The target was a toxin from Arthrobacter terrae.

Target sequence: MIGRSAPKHGISSVDGIEAATWPLVSVPLDADDPRRFLRLGFDAQGRLLELVVLVRDDGSEELINAMRCRPQYSGMLG

Starting nanobody, numbered sequentially along the chain: QVQLVESGGGLVQAGGSLRLSCAASGFISSSDRMGWYRQAPGKEREFVAAISLSDGYTYYADSVKGRFTISRDNAKNTVYLQMNSLKPEDTAVYYCAVVAEARGSPGEYYAYWGQGTQVTVSS

All structures and changes in binding described here were computed predictions, and none was checked by experiment.

## Mutant 1: position 110

The first mutation changed tyrosine 110 to valine in CDR3, the nanobody's third binding loop, where the tyrosine rested against the target's Val27. It was predicted to impair binding severely. No reliable binding pose emerged, so there were no new contacts to inspect. Valine is hydrophobic but short and branched at its beta carbon, and it probably could not cover the surface that the ring had covered.

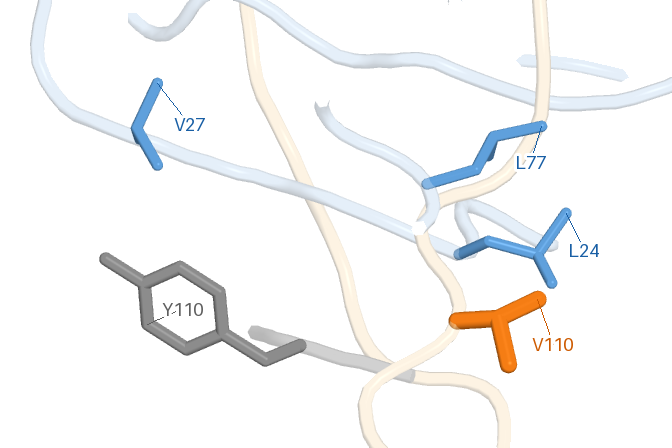
Tyrosine 110 to valine on the starting pose, with the old side chain gray, the new one orange and target residues Leu24, Val27 and Leu77 blue. These views use one predicted model apiece and draw its polar contacts as dashes; some don't hold up in repeat predictions, and the text doesn't count them.

## Mutant 2: position 109

Next door, tyrosine 109 was changed to isoleucine. Tyr109 lay against the target's Ser26, and their backbones shared a hydrogen bond. Predicted binding was again greatly impaired, and the nanobody could not be placed with confidence. Isoleucine has the same backbone groups as tyrosine, so the likelier cause was loss of the flat ring or crowding by the new branch.

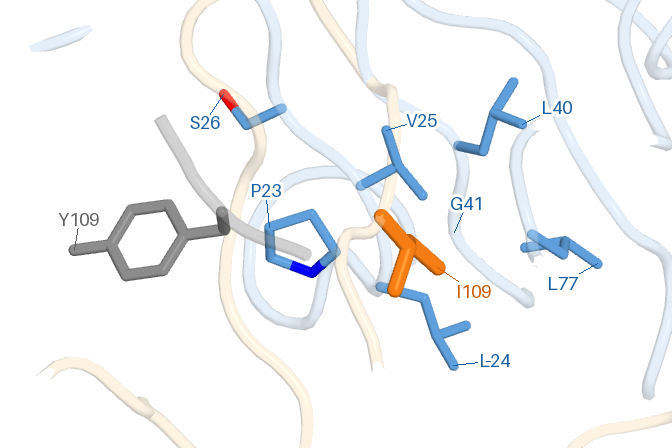
Tyrosine 109 to isoleucine on the starting pose, near target residues Pro23 to Ser26.

## Mutant 3: position 33

In CDR1, arginine 33, which leaned on the target's Trp22, was changed to tryptophan. The swap was predicted to impair binding sharply and left no dependable model of the complex. Pairing two aromatic rings can look attractive, but a rigid indole may not fit where a flexible arginine does.

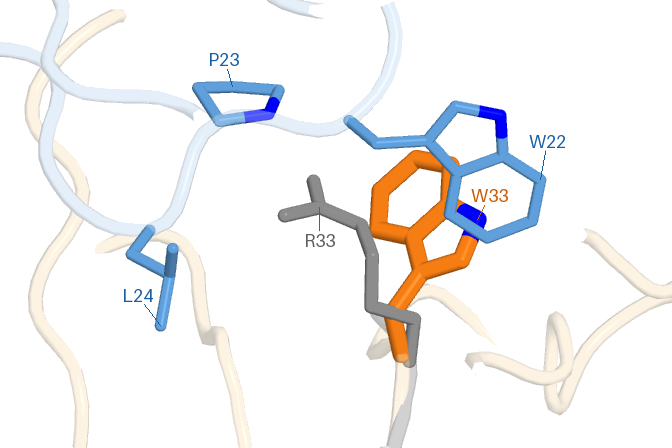
Arginine 33 to tryptophan on the starting pose, with target Trp22, Pro23 and Leu24.

## Mutant 4: position 106

This mutant changed proline 106 to leucine in CDR3. The proline only grazed the target's Phe37. A large impairment of binding was predicted, with no trustworthy pose. So faint a contact does not explain the result. Proline restricts its own backbone, however, and may have held the loop in a useful shape.

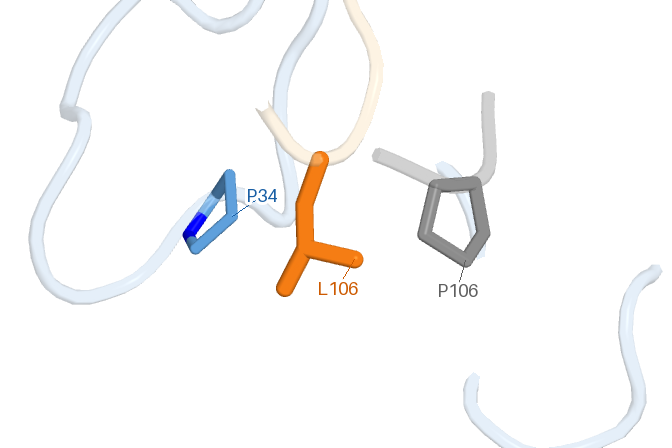
Proline 106 to leucine on the starting pose, near target Pro34.

## Mutant 5: position 33

Changing arginine 33 to alanine cut the side chain that met the target's Trp22 down to a methyl group. This was predicted to impair binding heavily, and the arrangement of the complex became uncertain. With both a bulky and a tiny replacement faring poorly, arginine's slender reach or its positive charge seemed important. The starting design remained the current lead.

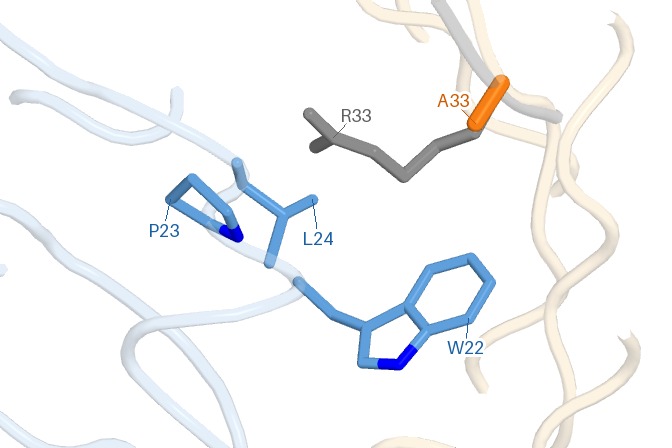
Arginine 33 to alanine on the starting pose, with target Trp22, Pro23 and Leu24.

## Mutant 6: position 108

Back in CDR3, glutamate 108 was changed to valine. The glutamate had touched the target's Val27 and Pro28. The mutation was predicted to improve binding, and this mutant became the current lead.

Val108 kept only the contact with Pro28, so added contacts did not account for the gain. A small hydrocarbon side chain plausibly suited this nonpolar patch better than a carboxylate, which is costly to shield from water. Valine's preference for an extended backbone may also have helped beside the target's strand.

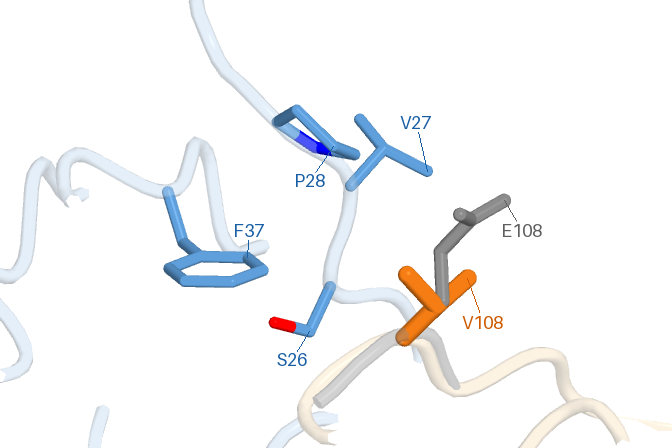
Glutamate 108 to valine, with target Ser26, Val27, Pro28 and Phe37.

## Mutant 7: position 110

With Val108 in place, tyrosine 110, still against the target's Val27, was changed to proline. Binding was predicted to be far weaker than in the current lead, and no credible pose was found. Besides removing the aromatic ring, proline may have distorted the stretch where the nanobody's Tyr109 and Ala111 made backbone hydrogen bonds to the target's Ser26 and Leu24.

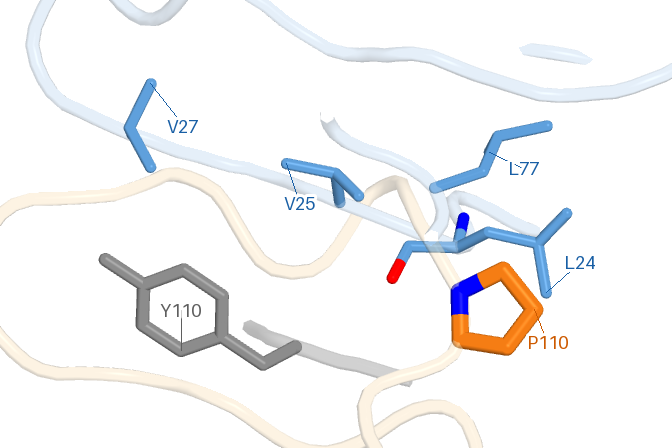
Tyrosine 110 to proline on the current lead's pose, with target Leu24, Val25, Val27 and Leu77.

## Mutant 8: position 101

Changing glutamate 101 to arginine reversed a charge at a CDR3 position that had no stable contact with the target. Predicted binding was essentially unchanged, and the mutation was not kept.

Arg101 found no lasting partner either. Elsewhere, the nanobody's Glu44 gained a salt bridge to the target's Arg68, its Phe47 gained a backbone hydrogen bond to the target's Gly46, and its Ser52 lost touch with the target's Trp22. These shifts may have offset one another or simply mattered little.

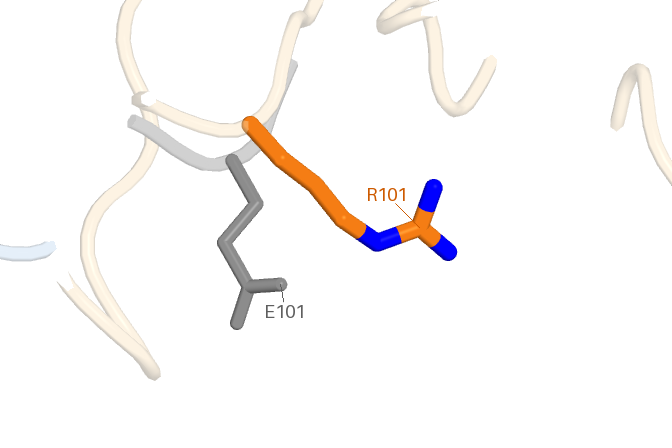
Glutamate 101 to arginine, with no target residue near enough to be drawn.

## Mutant 9: position 107

Glycine 107 in CDR3 was changed to arginine. Lacking a side chain, the glycine had engaged the target only through a hydrogen bond from its backbone to Ser26. The prediction was for improved binding, and this mutant, carrying both Arg107 and Val108, became the current lead.

Arg107 preserved that hydrogen bond and extended along the target's Phe37, Val55 and Glu61. It also formed a salt bridge with Glu61 and a hydrogen bond to the backbone of the target's Gly59. The site appeared to use both parts of arginine: the hydrocarbon stem against nonpolar side chains, and the charged tip against oxygen atoms.

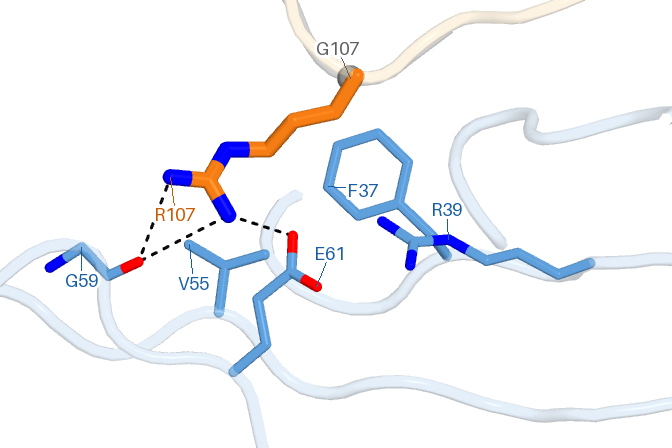
Glycine 107 to arginine, with target Phe37, Arg39, Val55, Gly59 and Glu61.

## Mutant 10: position 109

Changing tyrosine 109 to phenylalanine removed only the hydroxyl from the residue paired with the target's Ser26. This was predicted to leave binding about the same, and the current lead kept its tyrosine. Phe109 retained both the backbone hydrogen bond and the packing against Ser26. Read alongside the earlier isoleucine mutant, this suggested that the ring mattered much more than its hydroxyl.

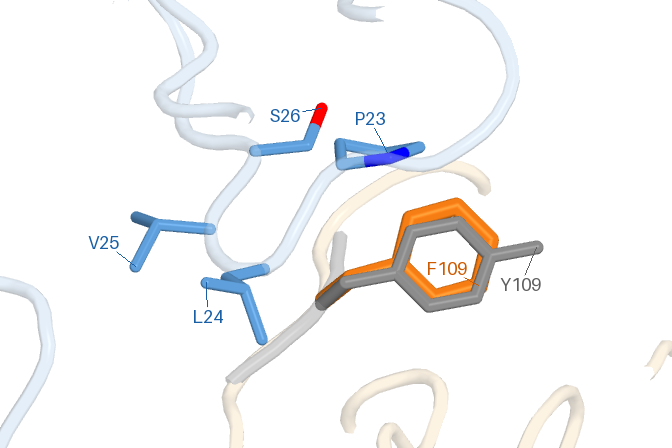
Tyrosine 109 to phenylalanine, with target residues Pro23 to Ser26.

## Mutant 11: position 33

Arginine 33 was next changed to isoleucine. In the current lead, the arginine touched the target's Trp22 and Pro23 and donated a hydrogen bond to the Pro23 backbone. The mutation was predicted to impair binding greatly.

The nanobody adopted a different pose, with Ile33 against the target's Leu24 instead. Isoleucine's side chain cannot donate a hydrogen bond, and hydrophobic contact alone was apparently not enough to hold the original orientation.

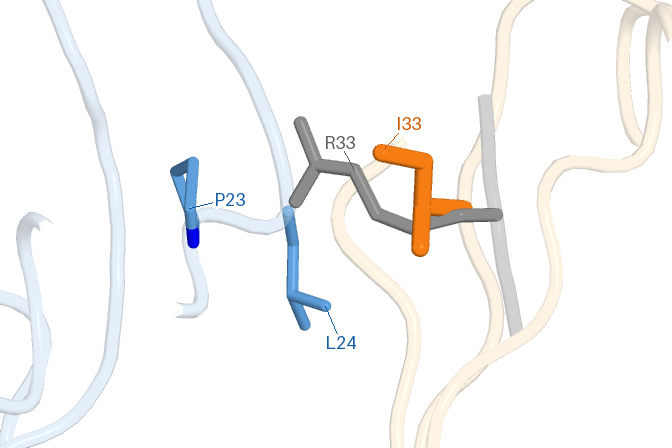
Arginine 33 to isoleucine, with the current lead overlaid on the mutant's pose near target Pro23 and Leu24.

## Mutant 12: position 50

In CDR2, alanine 50 was changed to isoleucine. Its methyl group had sat against the target's Trp22. Modelled binding was severely impaired, and no convincing complex emerged. The nanobody's Arg33, Ser52, Tyr57 and Tyr59 also surrounded that tryptophan, so a larger residue at position 50 probably took up space that the target's ring needed.

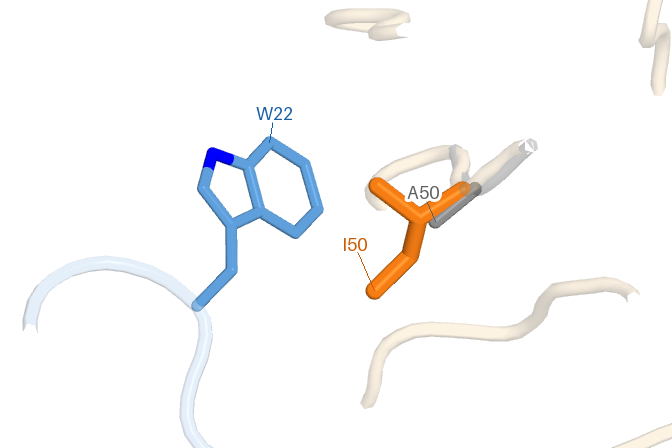
Alanine 50 to isoleucine on the current lead's pose, beside target Trp22.

## Mutant 13: position 110

Changing tyrosine 110 to tryptophan enlarged the aromatic side chain that met the target's Val27. It was predicted neither to improve nor to impair binding appreciably, and was not carried forward.

Trp110 reached the target's Val25 as well as Val27. Meanwhile, the nanobody's Ala50 lost contact with the target's Trp22, and its Tyr59 lost both its packing against the target's Glu18 and its hydrogen bond to the Ala44 backbone. The local gain may have been cancelled by these losses. Unlike valine or proline, though, another aromatic residue was tolerated here.

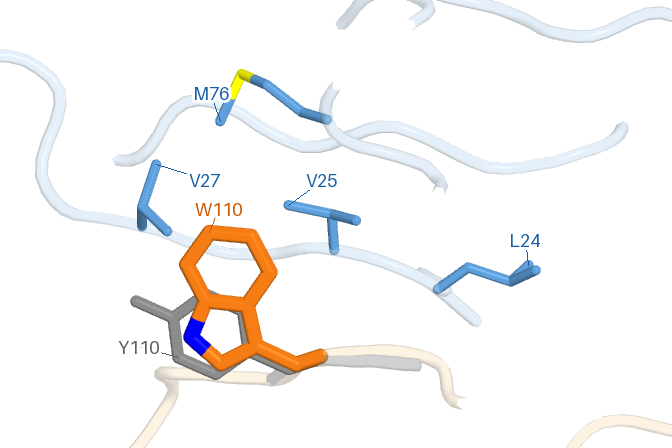
Tyrosine 110 to tryptophan, with target Leu24, Val25, Val27 and Met76.

## Mutant 14: position 33

The change of arginine 33 to tryptophan recurred, now alongside Arg107 and Val108, replacing the side chain that contacted the target's Trp22 and Pro23. Once more it was predicted to impair binding drastically, with no reliable pose. The gains in CDR3 evidently could not make up for losing this arginine.

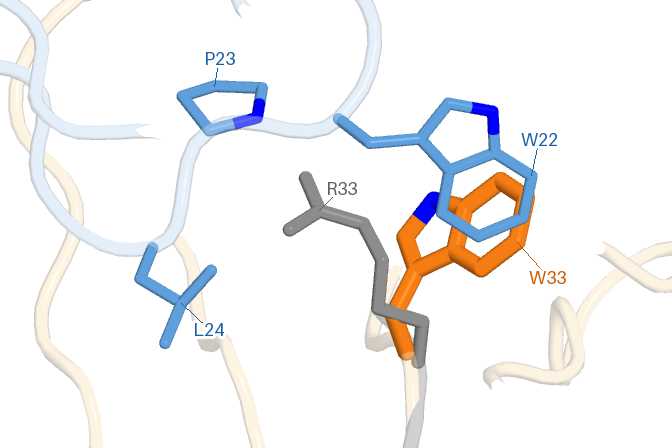
Arginine 33 to tryptophan on the current lead's pose, with target Trp22, Pro23 and Leu24.

## Mutant 15: position 50

Alanine 50, beside the target's Trp22, was changed to valine, one carbon smaller than isoleucine. This too was predicted to impair binding strongly. The pose shifted, Val50 merely brushed the target's Leu24, and the nanobody's Arg33 no longer packed against the target's Pro23. Even a small branched side chain seemed too much for the space around Trp22.

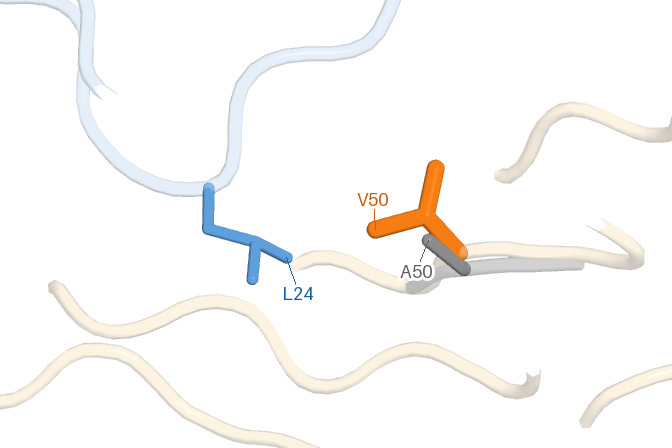
Alanine 50 to valine, with the current lead overlaid on the mutant's pose near target Leu24.

## Mutant 16: position 107

Arginine 107 was changed to aspartate. The arginine had lain along the target's Phe37 and Val55, hydrogen-bonded to Ser26 and Gly59, and paired with Glu61. The mutation was predicted to impair binding, and the current lead stood.

Asp107 kept the backbone bond to Ser26 and still touched Phe37 and Val55, which may explain why the loss was not severe. However, the Gly59 bond was gone, and the salt bridge gave way to two nearby negative charges that probably repelled each other.

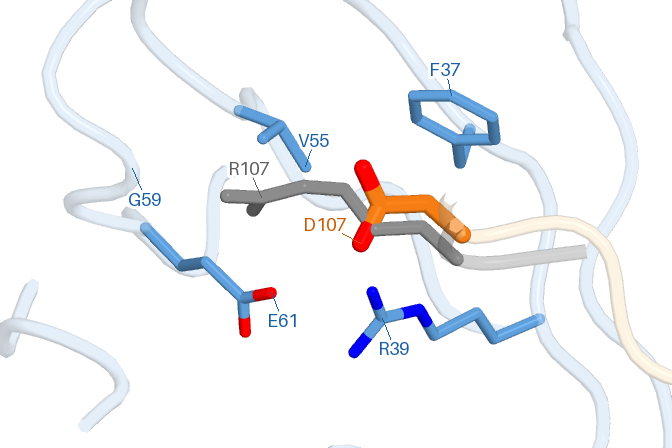
Arginine 107 to aspartate, with target Phe37, Arg39, Val55, Gly59 and Glu61.

## What the predictions favored

The best design carried two mutations, glycine 107 to arginine and glutamate 108 to valine, and was predicted to bind far better than the starting nanobody.

Final sequence: QVQLVESGGGLVQAGGSLRLSCAASGFISSSDRMGWYRQAPGKEREFVAAISLSDGYTYYADSVKGRFTISRDNAKNTVYLQMNSLKPEDTAVYYCAVVAEARGSPRVYYAYWGQGTQVTVSS

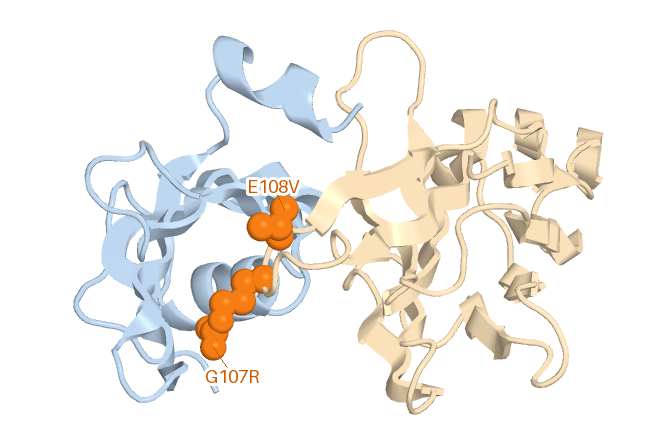
The final complex, with the target pale blue, the nanobody pale orange and its Arg107 and Val108 side chains as orange spheres.

The predictions favored a binder that enclosed the target's Trp22 and ran CDR3 along the adjoining strand. Around Trp22, they called for arginine at position 33 and a residue as small as alanine at 50, supported by the nanobody's Ser52, Tyr57 and Tyr59. Along the strand, they favored backbone hydrogen bonds from positions 109 and 111, aromatic rings at 109 and 110, valine over glutamate at 108, and proline over leucine at 106. At 107, the long, positive arginine did best, reaching past the target's Phe37 and Val55 to Glu61.

The nanobody's Tyr37, Phe47, Val99 and Trp113 covered the hydrophobic surface at the target's Leu24 and Phe42, and its Asp62 made a backbone bond to the target's Ala44, though none of these positions was varied.

The changes to avoid, by these predictions, were replacing Arg33, adding branched bulk at 50, removing the rings at 109 or 110, disturbing the likely shape of CDR3, and placing a negative charge beside the target's Glu61.